# Fitting a minibinder to a NapD family protein

An arginine stands out on the target's sheet, its long, positively charged side chain lying near a stretch of valine, isoleucine and leucine. Glutamates and histidines border the same surface. The target is a NapD family protein from Xanthomonadaceae, and its partner is a helical minibinder of 91 residues.

Target sequence: MNDERHAEVHIASFVLQHRADALDVVRAALAAEPELELAIAGDTRSVVLCETADRFRVMDLIDALREVPGVLNVLLVHHHAEPPEALDEPVSPAVASGASA

Starting binder sequence: SRRFLRLMARFFLIAALIQMVRLGRDITEEELDQAARYLARVFGSSELERRLREITREEFERILERLGMGEELDEQWELFERIVKRLRERQ

Every structure and every effect on binding here is computed rather than measured. Each design makes replacements in the template, meaning the best binder so far, and is compared with it.

## Helix 2 and the outer contacts

If p.Phe4Val and p.Tyr38Gly are made, does binding suffer? Yes, it is predicted to suffer greatly. In the template, binder Tyr38 on helix 2 hydrogen-bonds to target Glu37 and rests against Ala39 and Leu49, while Phe4 on helix 1 has no lasting contact. Glycine removes the tyrosine ring and tends to weaken helices, which may explain the loss, but the variant cannot be placed reliably on the target.

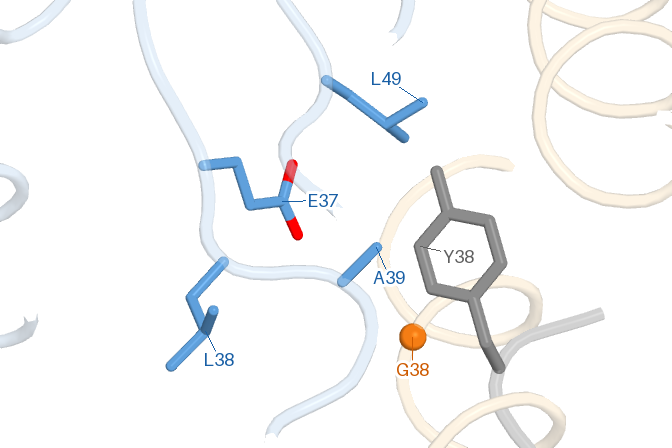
The p.Tyr38Gly site near target Glu37, Ala39 and Leu49, with the old side chain gray, the new residue orange and target residues blue. The close-ups each come from a single predicted structure, whose polar contacts are dashed; the description keeps to bonds found in a majority of the models.

Relative to the template, is the design with p.Glu31Ala and p.Ala35Asp a tighter or a looser binder? Much looser, by prediction. Binder Glu31 on helix 2 lies against target Ile40 and forms a salt bridge with Arg45, and binder Ala35 grazes the same isoleucine. No dependable binding mode emerges, but trimming one side chain and putting a charge beside a hydrophobic one could both be costly.

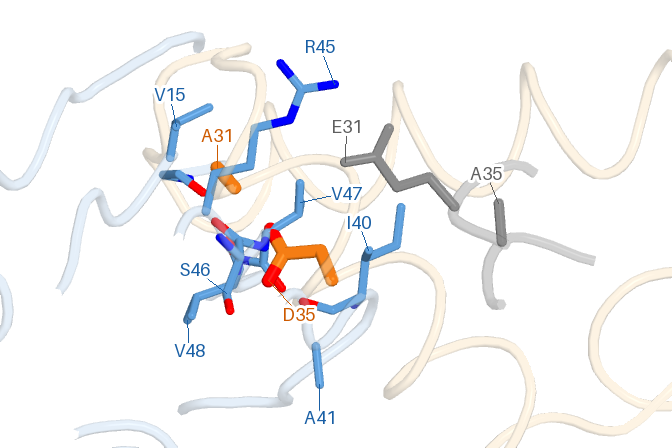
Replacements p.Glu31Ala and p.Ala35Asp, overlaid on the template's pose, with target residues including Ile40, Arg45 and Val47.

Do p.Ser1Ile and p.Gly68Asp make a better binder than the template? No, the computed result is far poorer. At the binder's tip, a light touch on target Pro90 moves to Leu87 and Asp88. In the loop after helix 4, Gly68 makes a backbone hydrogen bond to target His78, whereas Asp68 bonds to His80. The loop may need glycine's flexibility, though neither replacement is tested alone.

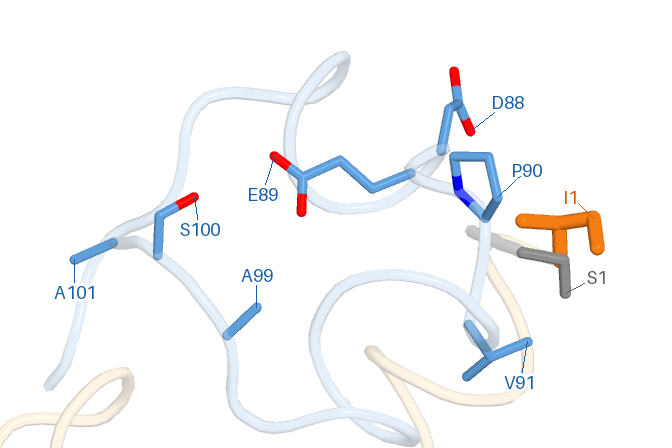
The p.Ser1Ile site, with target residues including Asp88, Pro90 and Val91.

Are p.Arg10Gln and p.Ala35Glu a help, a hindrance or neither? A large predicted hindrance. Binder Arg10 on helix 1 forms salt bridges with target Glu37 and Glu51 and leans on Leu49. Neutral glutamine cannot pair charges in this way, and binder Glu35 would bring an acid toward target Ile40. Both explanations are inferences, since the variant's position is uncertain.

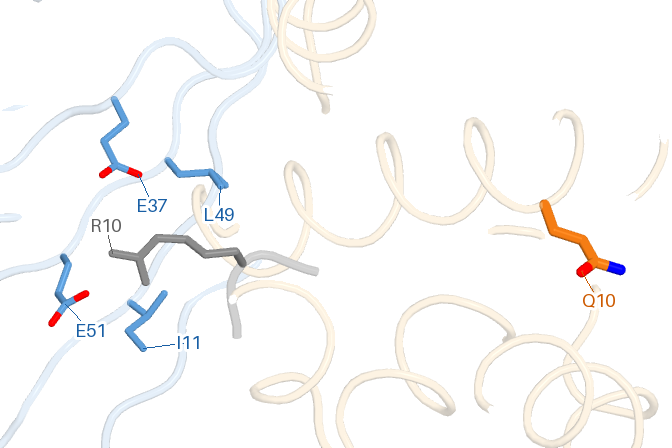
Replacement p.Arg10Gln, overlaid on the template's pose, near target Ile11, Glu37, Leu49 and Glu51.

Would a design with p.Gln34Phe and p.Leu67Ser outcompete the template? No, it is expected to lose by a wide margin. Binder Gln34 on helix 2 covers target Ile40 and hydrogen-bonds to the backbone of Ala41, a bond that a phenyl ring cannot supply. Binder Leu67 on helix 4 has backbone hydrogen bonds with target His78 and His80. With no trustworthy model of the new complex, the damage could lie at either site.

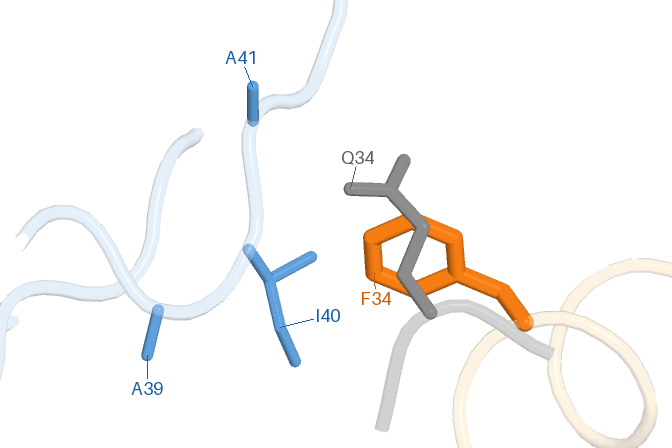
Replacement p.Gln34Phe beside target Ala39, Ile40 and Ala41.

## Helix 1 and the loop after helix 4

Could p.Ala9Glu and p.Arg51Lys boost binding? No, they likely reduce it, according to the prediction. Binder Ala9 on helix 1 nestles against target Ile11. Glutamate here ends up near target Glu51, and the binder shifts. Binder position 51, on helix 3, holds no steady contact before or after, so repulsion between the acids is the likelier cause.

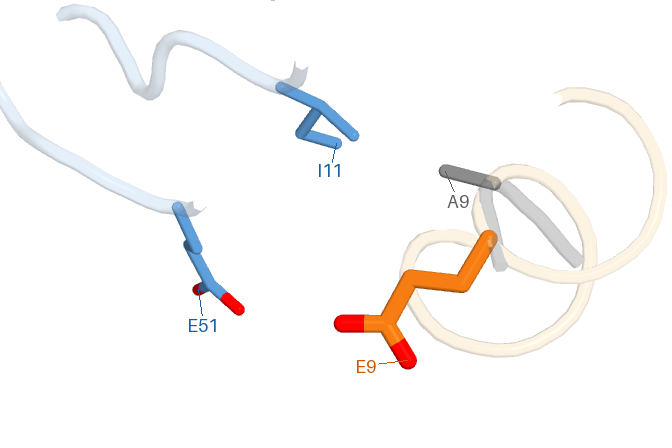
Replacement p.Ala9Glu with target Ile11 and Glu51.

If p.Phe12Asn and p.Met69Ser are made, does binding suffer? No, it is predicted to hold about steady. Binder Phe12 on helix 1 sits among target Ile11, Ala12, His78 and His80. Asparagine keeps only the His78 contact and the backbone hydrogen bond to target Ser13, while binder Ser69 touches His78 as methionine does. The ring appears dispensable in this pairing, but the template stays unchanged.

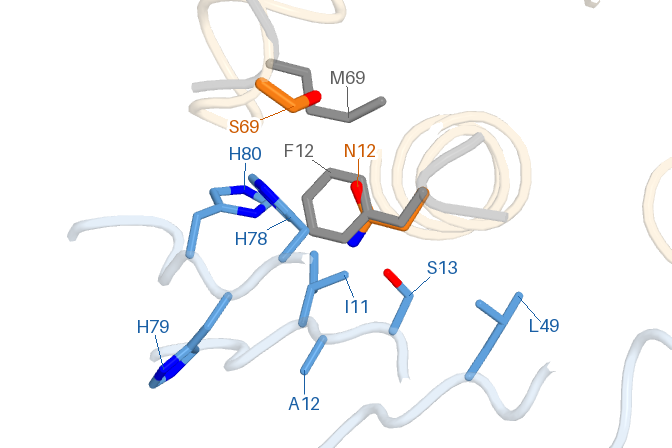
Replacements p.Phe12Asn and p.Met69Ser, with target residues including Ile11, Ser13, His78 and His80.

Is the design with p.Glu31Lys and p.Met69Phe tighter or looser than the template? Far looser, as modelled. Lysine puts a positive charge where binder Glu31 pairs with target Arg45, and phenylalanine puts a rigid ring where flexible binder Met69 meets target His78. Repulsion and crowding are both plausible, but there is no reliable structure to distinguish them.

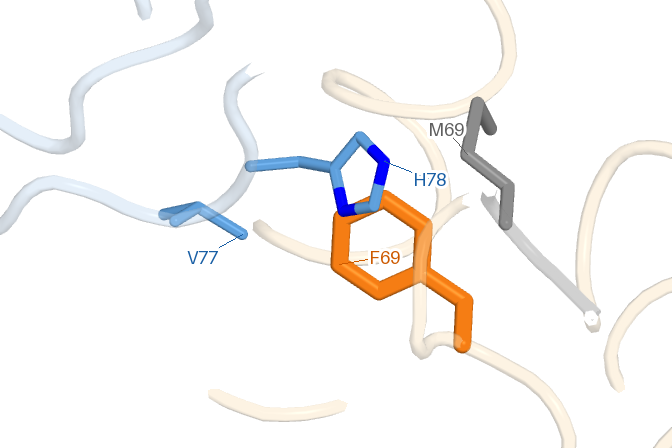
Replacement p.Met69Phe, overlaid on the template's pose, beside target Val77 and His78.

## The target's sheet from Glu37 to Val47

Is a binder carrying p.Glu31Lys and p.Tyr38Phe better than the template? No, it is predicted to be much poorer. The charge reversal near target Arg45 recurs, now with removal of the hydroxyl through which binder Tyr38 can bond to target Glu37. The variant has no convincing placement, and the hydroxyl's own worth remains unknown.

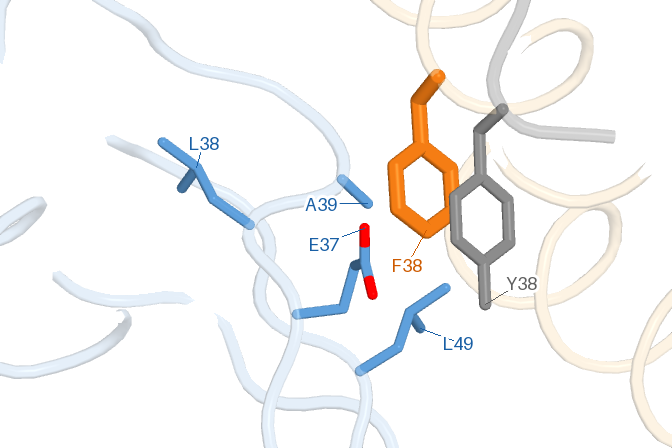
Replacement p.Tyr38Phe with target Glu37, Leu38, Ala39 and Leu49.

What is the verdict on p.Met20His with p.Arg62Gln? A major hindrance to computed binding. Binder Met20 on helix 1 lies across target Val15, Arg45 and Val47. Histidine meets target Val77 instead, and the binder moves. On helix 4, Gln62 gives up only a glancing contact with target Val95. This suggests that a polar ring fits methionine's largely nonpolar niche poorly.

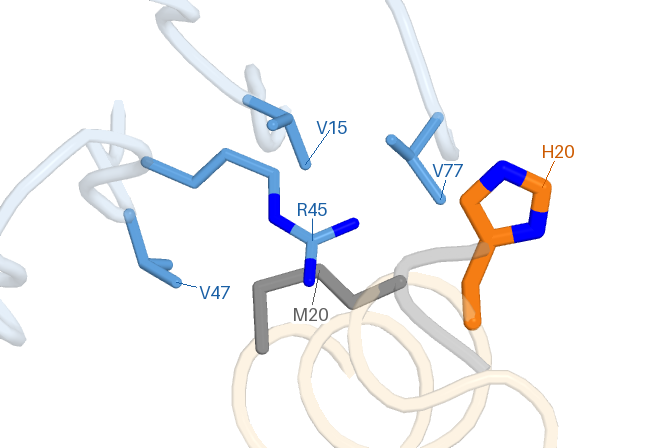
Replacement p.Met20His among target Val15, Arg45, Val47 and Val77.

Would p.Arg3Tyr with p.Gln34Leu outcompete the template? No, the prediction has it losing heavily. Binder position 3 on helix 1 has no regular partner in either form. Binder Leu34 still reaches target Ile40 but lacks glutamine's hydrogen bond to the Ala41 backbone. That bond may matter more than the contacts binder Met8 gains with target Ile11 and His80.

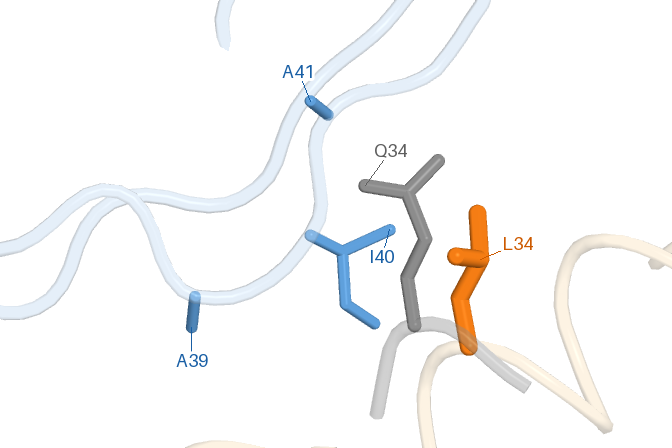
Replacement p.Gln34Leu next to target Ala39, Ile40 and Ala41.

Could p.Glu31Asp and p.Ile63Phe strengthen binding? No, they are expected to weaken it sharply. The shorter binder Asp31 loses the salt bridge to target Arg45 and only brushes Ile40, and binder Asp26 loses its backbone bond to that arginine. Position 63 on helix 4 has no steady target contact either way, although a bulky ring there might disturb the binder's own packing.

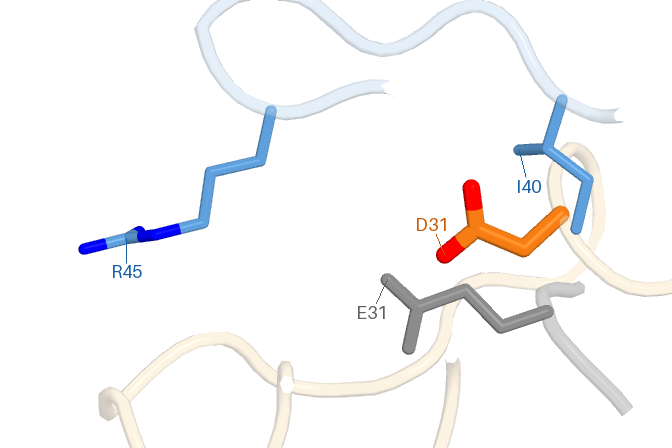
Replacement p.Glu31Asp with target Ile40 and Arg45.

## Helix 1 across the middle of the sheet

With p.Gln19Ile and p.Glu59Ile, does binding suffer? Yes, severely, in the prediction. Binder position 19 on helix 1 rests on target Val77 before and after, and position 59 on helix 4 engages the target steadily in neither case. The contacts do not explain this loss.

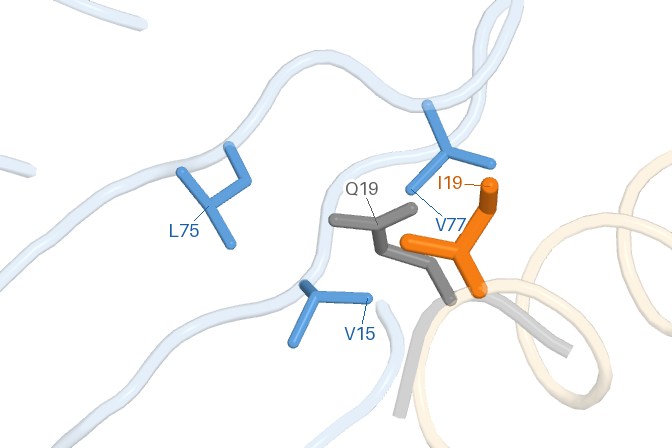
Replacement p.Gln19Ile near target Val15, Leu75 and Val77.

Do p.Phe12Met and p.Ala35Leu give a tighter or a looser binder? A far looser one, by calculation. Binder Met12 retains none of phenylalanine's contacts, and Leu35 merely skims target Ile40, as alanine does. The binder shifts, and helix 1 loses contacts with target Ile40, Val47 and Val77. Since asparagine can be tolerated at binder position 12, the added bulk at 35 may share the blame.

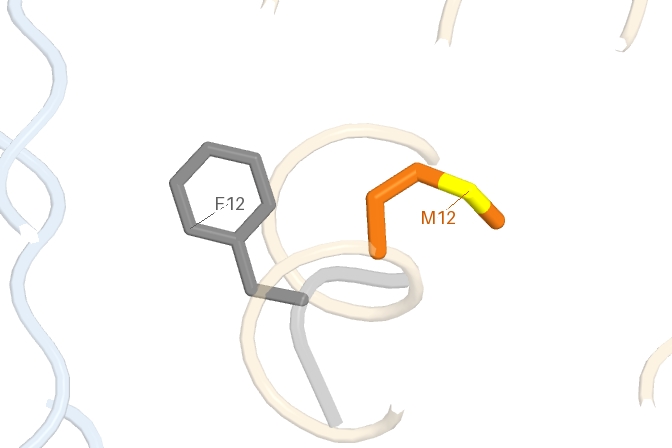
Replacement p.Phe12Met, with the template overlaid on the new pose and no target residue near enough to draw.

Do p.Phe12Leu and p.Gln34Arg improve on the template? No, predicted binding is much poorer. Binder Leu12 preserves most of the ring's contacts, missing target His80. Binder Arg34 stays on target Ile40 but drops the bond to the Ala41 backbone. As with leucine at 34, losing glutamine's amide is a reasonable suspect.

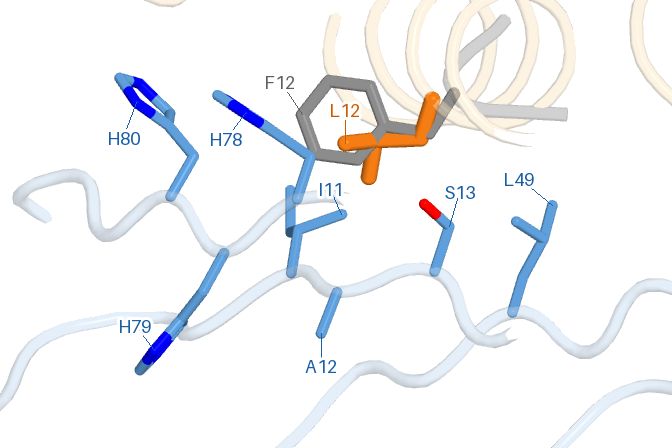
Replacement p.Phe12Leu, with target residues including Ile11, Ala12, His78 and His80.

Are p.Gln19Glu and p.Glu31Asp a help, a hindrance or neither? A predicted help, and both are carried forward as the new template. Binder Glu19 reaches target Leu75 as well as Val77. Binder Asp31 gives up the salt bridge to target Arg45 but stays against Ile40, where binder Ala35 now settles too.

That salt bridge is therefore not essential in the models. Because p.Glu31Asp also appears in a much poorer design, its companion seems to matter: Glu19 may be useful, Phe63 harmful, or both.

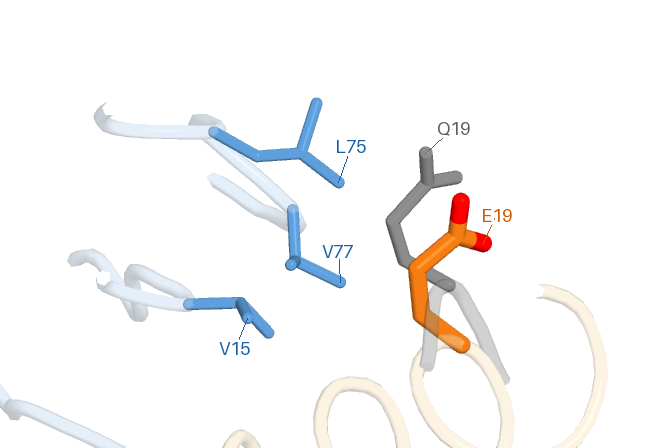
Replacement p.Gln19Glu beside target Val15, Leu75 and Val77.

Would a design adding p.Glu19Asp and p.Leu23Arg outcompete this template? No, it is expected to fall far behind. Binder Asp19 only grazes target Leu75 and Val77, while Arg23, further along helix 1, leans on Leu75, which leucine scarcely reaches. Contacts with target Ile40, Val47 and His78 are lost elsewhere. Aspartate may be too short, or arginine may nudge the helix out of place.

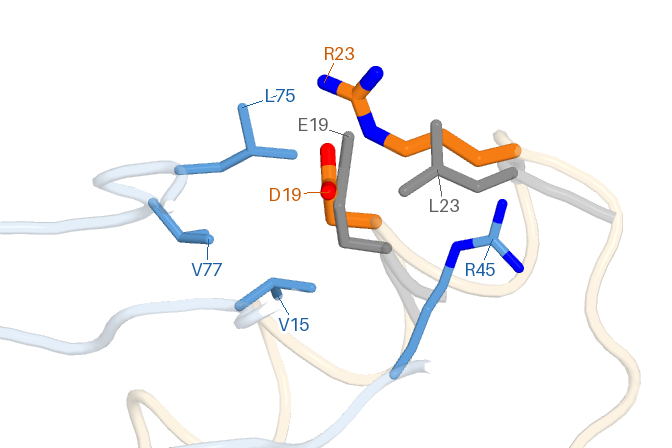
Replacements p.Glu19Asp and p.Leu23Arg with target Val15, Arg45, Leu75 and Val77.

## Around target His80 and Leu87

Could p.Met20Leu and p.Leu67Phe boost binding? Yes, they are predicted to, and both join the template. Binder Leu20 remains against target Val15 and Arg45 but leaves Val47. On helix 4, Phe67 keeps the backbone bond to target His78 and adds contacts with His80 and Leu87. The extra surface buried by the ring is a plausible source of the gain, though the credit belongs to the pair.

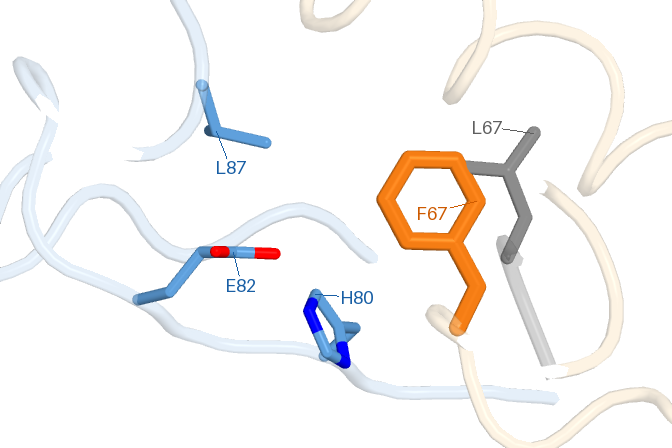
Replacement p.Leu67Phe with target His80, Glu82 and Leu87.

If p.Ala9Tyr and p.Phe12Ala are made, does binding suffer? Yes, the computed loss is large. Binder Tyr9 keeps target Ile11, adds His80 and Leu87, and hydrogen-bonds to His80 and Glu82. However, binder Ala12 lets go of target Ile11, Ala12 and His80, and binder Arg10 loses its salt bridge to target Glu37. Moving the bulk one helical turn may disturb how helix 1 sits, despite the new contacts.

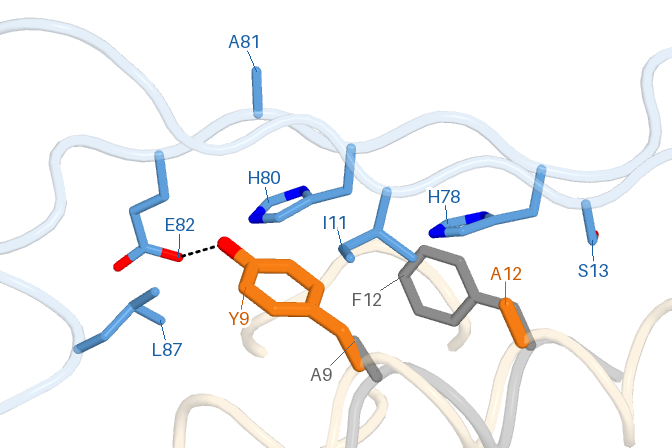
Replacements p.Phe12Ala and p.Ala9Tyr, with target residues including Ile11, His78, His80, Glu82 and Leu87.

## The whole interface

The best design carries p.Gln19Glu, p.Met20Leu, p.Glu31Asp and p.Leu67Phe. It is predicted to bind better than the starting binder, and its interface is modelled with confidence.

Final binder sequence: SRRFLRLMARFFLIAALIELVRLGRDITEEDLDQAARYLARVFGSSELERRLREITREEFERILERFGMGEELDEQWELFERIVKRLRERQ

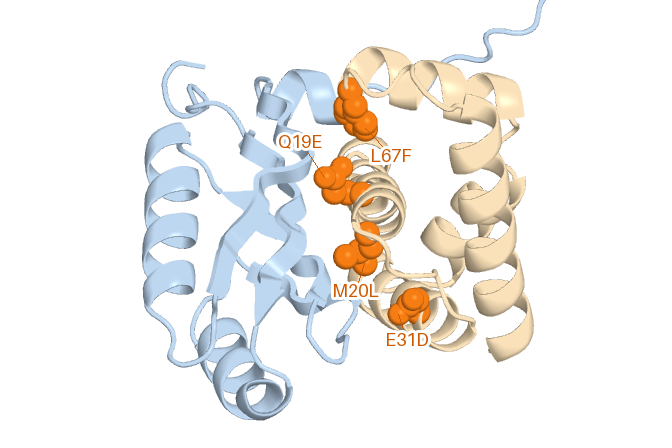
The final complex, with the target pale blue, the binder pale orange and side chains that differ from the start as orange spheres.

Every design changes two residues, so preferences at single positions are inferences. On binder helix 1, the predictions favor small Ala9 against target Ile11, positive Arg10 at target Glu37 and Glu51, Glu19 reaching target Leu75 and Val77, and nonpolar leucine or methionine at 20 beside target Val15. Binder Phe12 makes broad contact, though asparagine does about as well when paired with Ser69.

On helix 2, they favor an acid at 31, with or without a salt bridge, Gln34 bonding to the backbone of target Ala41, small Ala35 beside target Ile40, and Tyr38 at target Glu37. On helix 4, they favor aromatic Phe67 against target His80 and Leu87, alongside the untested salt bridge from binder Arg66 to target Glu82.

They disfavor designs with an acid or a bulky group at binder position 9 or 35, lysine at 31, histidine at 20, or no amide at 34.